# Matching Charge and Grease on the Face of Thioredoxin

The chemical problem at this site was one of mixed company. A large tryptophan sat beside a glycine and prolines, with greasy valine and isoleucine side chains close by in the sequence or the fold. Among them were acids that called for a positive partner and arginines that called for a negative one. A binder had to cover the grease without leaving those charges unanswered.

The target was bacterial thioredoxin, a small protein that reduces disulfide bonds using a Cys-Gly-Pro-Cys motif. The binder was an antibody Fv, made of a VH and a VL chain. Every structure and every outcome here was computed, not measured, so whether any of these designs really binds is unknown.

Target, thioredoxin: MAAQITDATFEASVLKSAIPVLIDFWAPWCGPCRAMGPVIDELAAEYEGKVLIVKMNVDDNPATPSKYGIRAIPTLILFKNGEVVEQVTGAVSKSSIKDMIAQKALG

Starting design, VH and VL: VH: QVQLQQPGAELVKPGASVKLSCKASGYTSTEYEEHWVKQRPGRGLEWIGRIIAETGKAKYNEKFKSKATLTVDKPSSTAYMQLSSLTSEDSAVYYCARAEFDDDGGFRYWGQGTTLTVSS VL: QAVVTQESALTTSPGETVTLTCRSSTGDGADENYANWVQEKPDHLFTGLIGGATIRLPGVPARFSGSLIGDKAALTITGAQTEDEAIYFCALRLIGPVVFGGGTKLTVL

Predicted complex (target, then binder):
């Protein structure tokens, strides 16, 4: 299961991470977000140790979504060395996410 | 079928507080939000805030953060909104509306509203 | 804070198809992705119609549909009936607040 992170843990977990980080911004009222959740969990297990894959509930954590201009969910943001290297709005397939990780985080 | 029951009217004095109730009957899970909405003649609908039944976590319209406090009592299936420091601007009809997570945020169920009159 | 704009009034006839629109002041279509539609009939009778811009809520007649058209959310009534005479509110579910439009008064003559 992908870990949940908060506004309070964002800097340590994401910005100061030694490995790339993929964040799934979601909310319980968002049907597409709930459908994508299991895909994110699978990827978190597949990339253990290579890419940190985590979730942030935007209803409980308003500061980080605001800082990154997130206006719609689901949104995925990929960080490398504390910098945004890709941002995708809307639900996407597992294969699309893997391609993004390969191209932008591990490549 | 879920029905949201609200008292029809409340009469209160300026400066007082009031606690408005919204009792669900029929069936409920906790996978929903209870929203509160203010309606004044000619001013449309104003969203006050919502509370997630499972967690009790509330979110407010900035305009109402110092005015409204939302709570939920899960055993009684009753949501509450307390309005404080009442003025004539608070005279309105107040609705509760339920959005279940499976309805993608749709406001499926509405109470009939409580008419709040703040006497001057 | 976004301002949500709807037609103030529309007139249709029984059997006609009518489309009501809803737009955020931001103008790029992003805010409309989680539009909700609500019907108010006389005596404060509110009923939810659409969630998530396109999802018809259980029990809502099939003639009601929600869609996204350009930078707007739309509610279409296919084959309007006299009982559809009502005020229709759009509510945009933003990250942060929910913002209601001013409502569209639909007259069915």
């Amino acid at each position: 299961m992908a870990a949940q992170i908060t506004d309070a843990t964002f800097e340590a977990s994401v910005l100061k991470s030694a490995i790339p980080v993929l964040i799934d911004f979601w909310a319980p009222w968002c049907g597409p977000c709930r459908a994508m959740g299991p895909v994110i969990d699978e990827l978190a297990a597949e990339y253990e140790g290579k890419v940190l894959i985590v979730k942030m509930n935007v209803d409980d954590n308003p500061a980080t979504p605001s800082k990154y201009g997130i206006r719609a969910i689901p949104t995925l943001i990929l960080f490398k060395n504390g910098e945004v290297v890709e941002q995708v709005t809307g639900a996407v397939s597992k294969s699309s996410i893997k391609d993004m990780i390969a191209q932008k985080a591990l490549g | 079928q879920v029905q949201l029951q609200q008292p029809g009217a409340e009469l209160v004095k300026p400066g007082a507080s009031v606690k408005l109730s919204c009792k669900a009957s029929g069936y409920t899970s906790t996978e929903y939000e209870e929203h509160w909405v203010k309606q004044r003649p000619g001013r449309g609908l104003e969203w006050i805030g919502r509370i997630i039944a499972e967690t009790g976590k509330a979110k407010y319209n900035e305009k109402f953060k110092s005015k409204a406090t939302l709570t939920v009592d899960k055993p009684s299936s009753t949501a509450y909104m307390q309005l404080s420091s009442l003025t004539s601007e608070d005279s309105a009809v107040y609705y509760c509306a339920r959005a279940e997570f499976d309805d993608d945020g749709g406001f499926r169920y509405w109470g009939q509203g409580t008419t709040l009159t703040v006497s001057s | 804070q976004a301002v949500v704009t709807q037609e103030s009034a529309l007139t249709t006839s029984p059997g006609e198809t009518v489309t009501l629109t809803c737009r955020s002041s931001t103008g790029d279509g992003a805010d409309e992705n989680y539009a909700n539609w609500v019907q108010e009939k006389p005596d404060h009778l509110f009923t939810g119609l659409i969630g998530g811009a396109t999802i018809r809520l259980p029990g809502v007649p099939a003639r009601f549909s929600g869609s996204l058209i350009g930078d707007k959310a739309a509610l279409t009534i296919t084959g309007a009936q006299t009982e559809d005479e009502a005020i229709y509110f759009c509510a945009l579910r933003l990250i942060g607040p929910v913002v209601f439009g001013g409502g569209t008064k639909l007259t069915v003559l």

Numbering ran sequentially along each chain. In the starting model, VH Arg50 and Lys59 formed salt bridges with target Asp59, and VH Lys57 did the same with target Asp60. VH Phe101 lay against target Pro28 and Trp29. On the other chain, VL Asp28 and Asp31 paired with target Arg71, while VL Ile95 covered target Val58 and Ile70.

## The VH loops near Trp29 and Asp59

The first trial took VH p.Asp104Asn, in CDR-H3, and VL p.Ile55Asn, in CDR-L2. All told, this variant was predicted to bind the target no differently, and the working design stayed as it was. VH Asp104 had made a hydrogen bond to the backbone of target Gly31; Asn104 kept only light contact with target Trp29 and Gly31. VL residue 55 had no steady contact before or after. Asparagine is close to aspartate in size and still polar, which may be why so little changed.

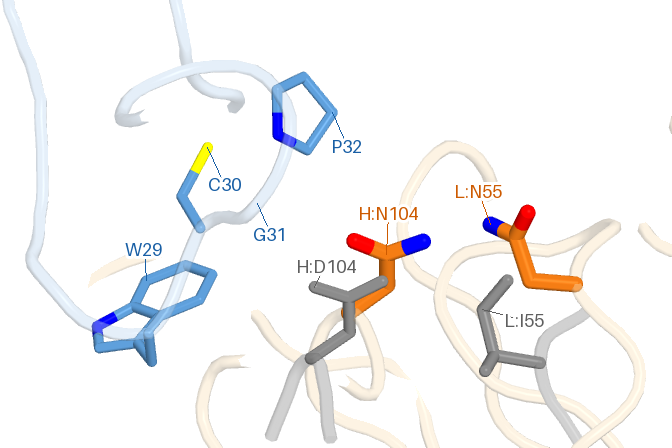
VH p.Asp104Asn near target Trp29, Cys30, Gly31 and Pro32, with the old side chain in gray, the new one in orange and the target's residues in blue. Dashes in these pictures mark polar contacts in a single prediction; the text follows the consensus of the predictions, so the two can differ.

The second trial moved to CDR-H2, with VH p.Ile52Asp and p.Ala53Pro. The pair was predicted to be binding-neutral, and neither edit was carried forward. Ile52 had only brushed target Asp59, and Asp52 lost even that; residue 53 touched nothing steadily in either form. Nearby, VH Lys59 gave up its salt bridge with target Asp59 but hydrogen-bonded to that residue's backbone instead. That continued hold on Asp59 may have softened the effect of adding another acid.

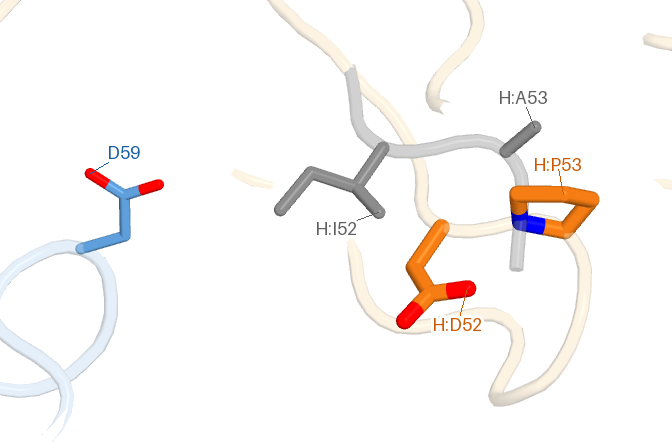
VH p.Ile52Asp and p.Ala53Pro, drawn with target Asp59.

What was modeled in the third trial was VH p.Glu33Lys, in CDR-H1, with VL p.Asp28Thr, in CDR-L1, and it appeared to impair binding to the target severely. The working design kept its Glu33 and Asp28. Glu33 had packed against target Trp29 while sitting close to Asp59, an acid near an acid, so a lysine might have looked like a natural swap. Yet the model gave no trustworthy placement for the new binder. Threonine carries no charge to offer target Arg71, which probably contributed, though the two edits were never separated.

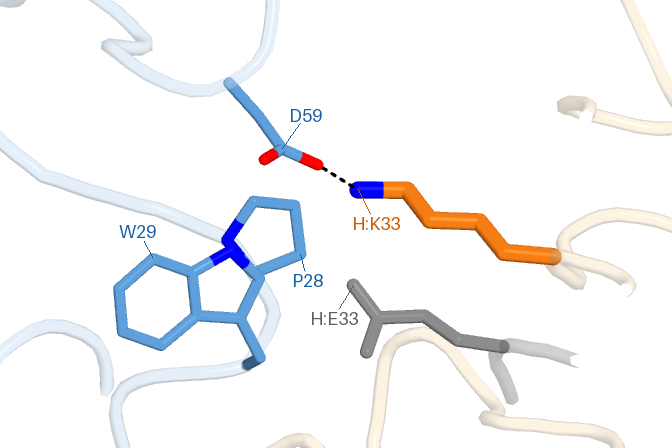
VH p.Glu33Lys, drawn with target Pro28, Trp29 and Asp59.

## Both chains around Trp29

Four edits went in together next: VH p.Arg50Ile, in CDR-H2, with VL p.Asp28Ser and p.Tyr34Met, in CDR-L1, and VL p.Arg93Ser, in CDR-L3. Swapped into the working design, they were predicted to weaken binding by a large margin, and all four were dropped. Before the trial, Arg50 had paired with target Asp59 and Asp28 with target Arg71. Tyr34 had packed on target Trp29 and hydrogen-bonded to the backbone of Ile73, and Arg93 had also lain on Trp29. No reliable pose remained to show what replaced them. The loss of two charged partners was a likely part of the damage, but this trial could not divide the blame.

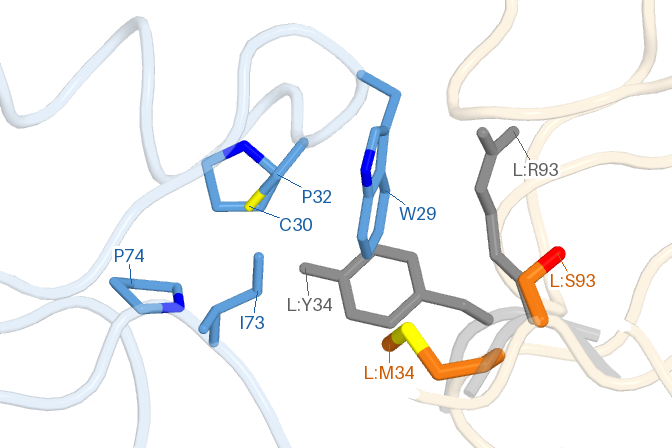
VL p.Tyr34Met and p.Arg93Ser laid onto the earlier design's pose, with target Trp29, Cys30, Pro32, Ile73 and Pro74.

The fifth trial combined VH p.Ile52Thr, VH p.Phe101Tyr, in CDR-H3, and VL p.Tyr34Asn. Computed for the three together: tighter binding to the target, so all three entered the working design. Tyr101 kept the packing on target Pro28 and Trp29, and its backbone gained a hydrogen bond to target Arg34. VL Asn34 still packed on Trp29 but lost the bond to the backbone of Ile73. Thr52 had no steady contact, and VH Lys59 again exchanged its salt bridge for a bond to the backbone of Asp59. With gains and losses mixed, the contacts did not say which edit helped.

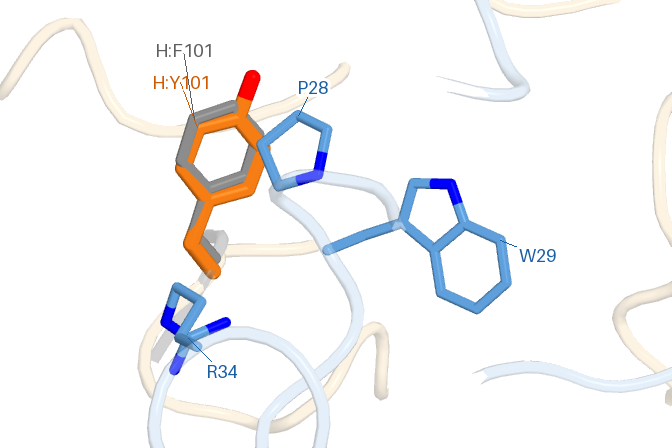
VH p.Phe101Tyr, drawn with target Pro28, Trp29 and Arg34.

The next trial stayed on VH, with p.Glu33Met, p.Lys57Asn and p.Asp104Ser. All told, this variant was predicted to bind the target far more weakly, and the working design was kept. Lys57 had held a salt bridge with target Asp60, and Asp104 had by now formed one with target Arg34. Glu33 still sat near Asp59. All three replacements were uncharged, and the model could not place them with confidence. Losing both salt bridges was a plausible cause, with no way to rank the edits.

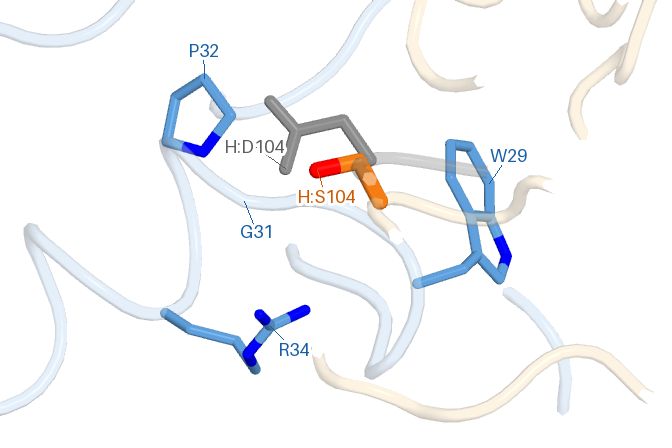
VH p.Asp104Ser, drawn with target Trp29, Gly31, Pro32 and Arg34.

## CDR-L1, CDR-L3 and the Arg71 side

The seventh trial carried VH p.Ala53Pro and p.Asp102Glu with VL p.Asn33Leu and p.Val98Thr. The set was predicted to be a gain for binding, and all four edits were carried forward. VH residue 102, in CDR-H3, grazed target Arg34 as aspartate and as glutamate, keeping its negative charge. VL residue 33, in CDR-L1, had grazed target Ala72, and as leucine it reached Thr89 too. VH Pro53 and VL Thr98 had no steady contact. These changes were too small to explain the result.

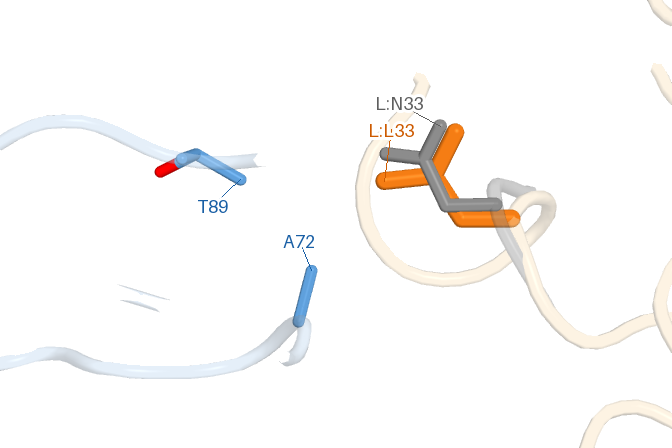
VL p.Asn33Leu, drawn with target Ala72 and Thr89.

What was modeled next was VL p.Arg93Met with p.Ile95Lys, both in CDR-L3, and it appeared to impair binding to the target badly. Neither edit was kept. Arg93 had rested on target Trp29, and Ile95 on Val58, Ile70 and Arg71. The new pose was not dependable. A lysine at 95 would put a positive charge among greasy residues and near a target arginine, a poor match on both counts and a likely contributor.

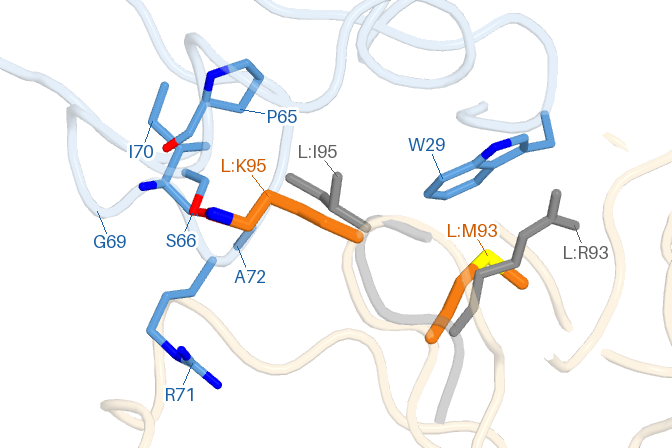
VL p.Ile95Lys and p.Arg93Met, drawn with target Trp29, Pro65, Ser66, Gly69, Ile70, Arg71 and Ala72.

The ninth trial paired VH p.Tyr101Phe with VL p.Asp31Asn. Swapped into the working design, the two were predicted to weaken binding, so Tyr101 and Asp31 stayed. Phe101 kept every listed contact: the packing on target Pro28 and Trp29, and the backbone hydrogen bond to Arg34. VL Asn31, by contrast, lost the salt bridge with target Arg71 and only grazed it. The missing charge was the clearer explanation, although the tyrosine's hydroxyl could not be ruled out.

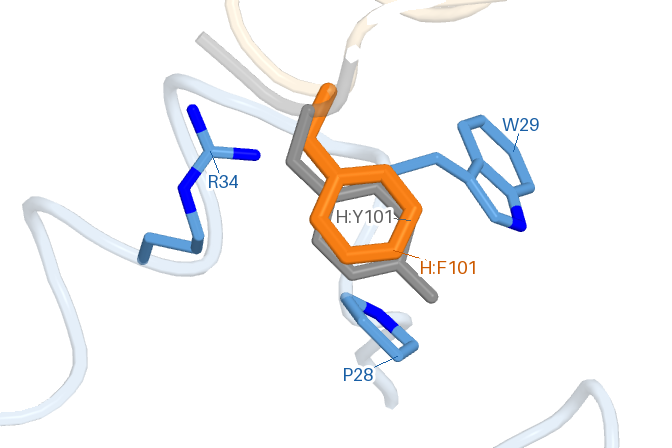
VH p.Tyr101Phe, drawn with target Pro28, Trp29 and Arg34.

Trial ten brought VH p.Asp104Ala with VL p.Asp28Asn and p.Asn34Asp. Computed for the set: weaker binding to the target, and the working design did not change. VH Ala104 lost the salt bridge with target Arg34, and VL Asn28 lost the one with target Arg71. VL Asp34 still packed on Trp29. VH Glu33 now packed on Trp29 too, and VL Ile95 spread onto Ala72 and Ile73, but VL Thr26 lost its hydrogen bond to Arg71. The extra packing apparently did not make up for two lost charge pairs.

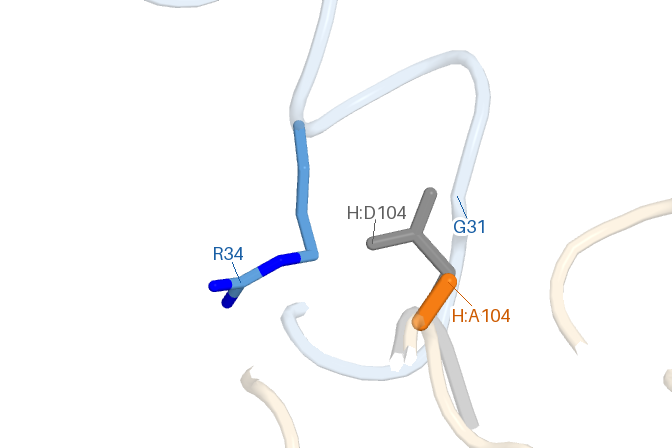
VH p.Asp104Ala, with the old binder laid onto the new pose, near target Gly31 and Arg34.

## CDR-H3 and CDR-L1 together

The next trial tested VH p.Arg108Gln, in CDR-H3, and VL p.Glu32Met, in CDR-L1. All told, this variant was predicted to bind the target more strongly, and both edits joined the working design. Neither residue had steady contact with the target, before or after. Elsewhere, VH Glu33 packed on target Trp29, VH Asp104 packed on Gly31, and the backbone of VH Gly105 bonded to the backbone of Trp29. Those contacts fit the gain, but not how such distant edits produced it.

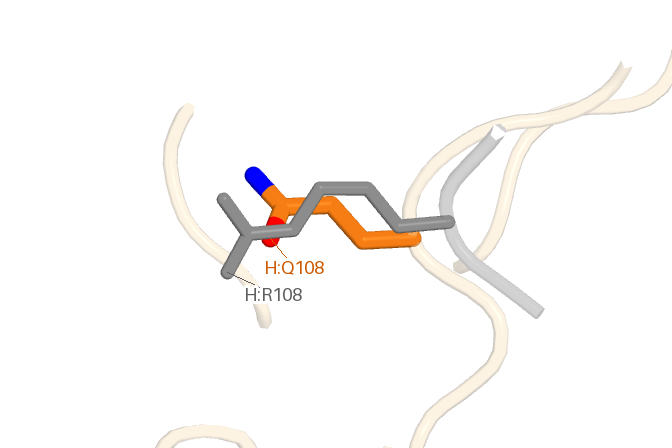
VH p.Arg108Gln, with no target residue close enough to be drawn.

The twelfth trial took VH p.Asp104Ser and VL p.Leu33Asn. The pair was predicted to be a gain for binding, and both edits were kept. Ser104 only skimmed target Trp29 and Gly31, where Asp104 had packed on Gly31. VL Leu33 had packed on Gly90; Asn33 instead lightly touched Pro32, Ile73, Pro74, Thr89 and Gly90. It also restored the starting residue at 33. The contacts gave no clear reason for the improvement.

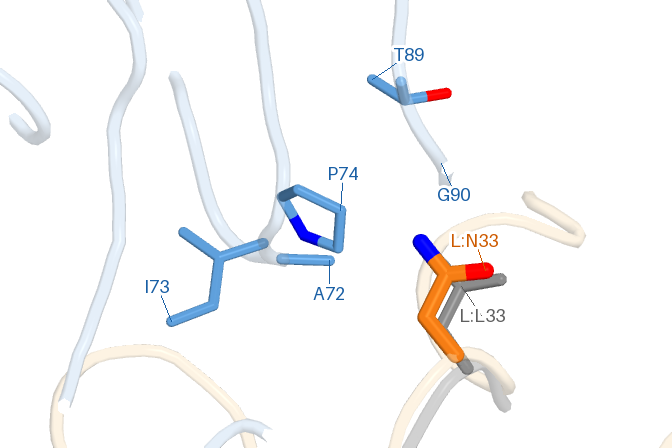
VL p.Leu33Asn, drawn with target Ala72, Ile73, Pro74, Thr89 and Gly90.

What was modeled next was VH p.Tyr101Ala with VL p.Asp31Tyr, and it appeared to impair binding to the target. The working design held on to both original residues. Ala101 just grazed target Pro28 and Arg34, losing the aromatic packing on Trp29. VL Tyr31 packed on Ala72 but gave up its salt bridge with Arg71, and VL Asp28 lost its own as well. A small side chain against Trp29 and a missing charge against Arg71 both probably hurt.

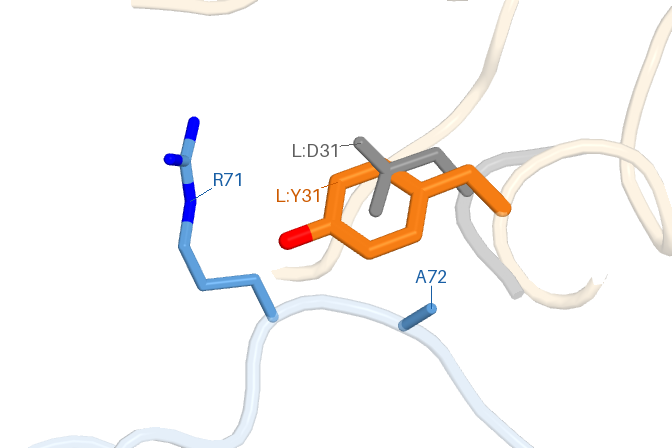
VL p.Asp31Tyr, drawn with target Arg71 and Ala72.

## From Asp59 and Asp60 to Ile73

The fourteenth trial made four edits: VH p.Arg50His and p.Lys57Ser, in CDR-H2, VH p.Gly105Leu, in CDR-H3, and VL p.Arg93Leu. Swapped into the working design, they were predicted to weaken binding greatly, and none was kept. Salt bridges to target Asp59 and Asp60 disappeared, along with VH Lys59's bond to the backbone of Asp59. Leu105 packed on target Gly31 but lost the backbone pairing with Trp29, while VL Leu93 still packed on Trp29. Leaving two target acids without their partners was the likeliest cause.

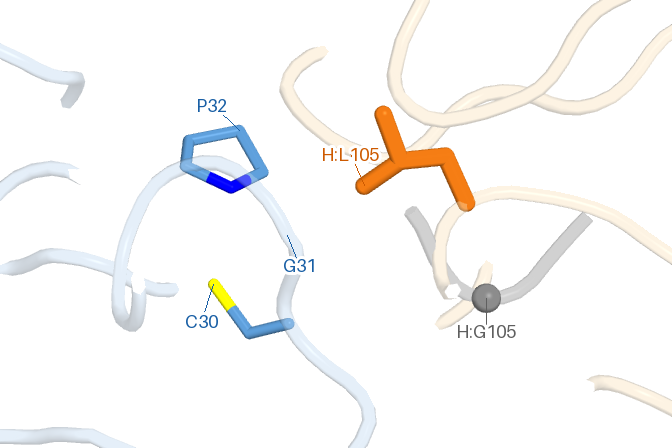
VH p.Gly105Leu, with the old binder laid onto the new pose, near target Cys30, Gly31 and Pro32.

The fifteenth trial changed VL p.Asn33Ser and p.Ile95Met. Computed for the pair: weaker binding to the target, and the working design stood. Ser33 touched only target Pro32 and Ile73. Met95 kept its backbone bond to Arg71 and its packing on Val58 and Ile70, and added Pro65, but no longer packed on Arg71, Ala72 or Ile73. VL Asp28 also lost its salt bridge with Arg71. That narrower contact and the lost charge pair both fit the result.

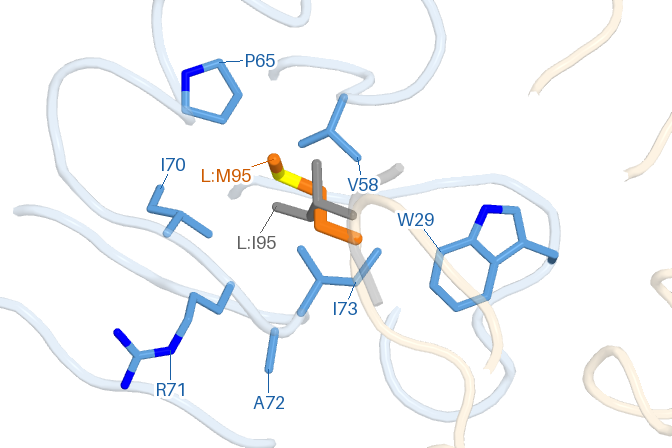
VL p.Ile95Met, drawn with target Trp29, Val58, Pro65, Ile70, Arg71, Ala72 and Ile73.

## The whole interface

The best design overall was the one from the twelfth trial, predicted to bind far more strongly than the start.

Final design, VH and VL: VH: QVQLQQPGAELVKPGASVKLSCKASGYTSTEYEEHWVKQRPGRGLEWIGRITPETGKAKYNEKFKSKATLTVDKPSSTAYMQLSSLTSEDSAVYYCARAEYEDSGGFQYWGQGTTLTVSS VL: QAVVTQESALTTSPGETVTLTCRSSTGDGADMNNANWVQEKPDHLFTGLIGGATIRLPGVPARFSGSLIGDKAALTITGAQTEDEAIYFCALRLIGPTVFGGGTKLTVL

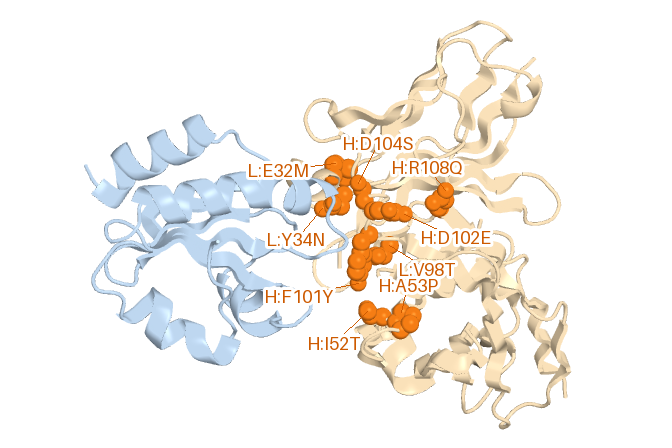
The whole final complex, with the target in pale blue, the binder in pale orange and the side chains that differ from the start as orange spheres.

## What this target wants from a binder

The predictions favored positive side chains at VH 50 and 57, facing target Asp59 and Asp60; every trial that neutralized them came out far worse, though always with other edits. They favored negative side chains at VL 28 and 31, facing target Arg71, since every replacement there sat in a losing trial.

Against target Pro28 and Trp29, VH 101 called for an aromatic. Phenylalanine and tyrosine both packed there, and alanine did not. VL 95 suited isoleucine, whose compact, greasy side chain spread across Val58 and Ile70 to Ile73; lysine and methionine both appeared in losing trials. VH Glu33 and VL Arg93 were also best left alone, although neither was tested by itself.

Other positions gave more room. VH 104 accepted serine in one winning trial, even though serine there had been part of a much worse set, so its partners mattered. VL 33 showed no settled preference between asparagine and leucine. Edits at positions with little or no contact, such as VH 108 and VL 32, accompanied gains that the contacts could not explain. The thing to avoid, on these predictions, was giving up a charge pair with Asp59, Asp60 or Arg71 in exchange for a little more grease.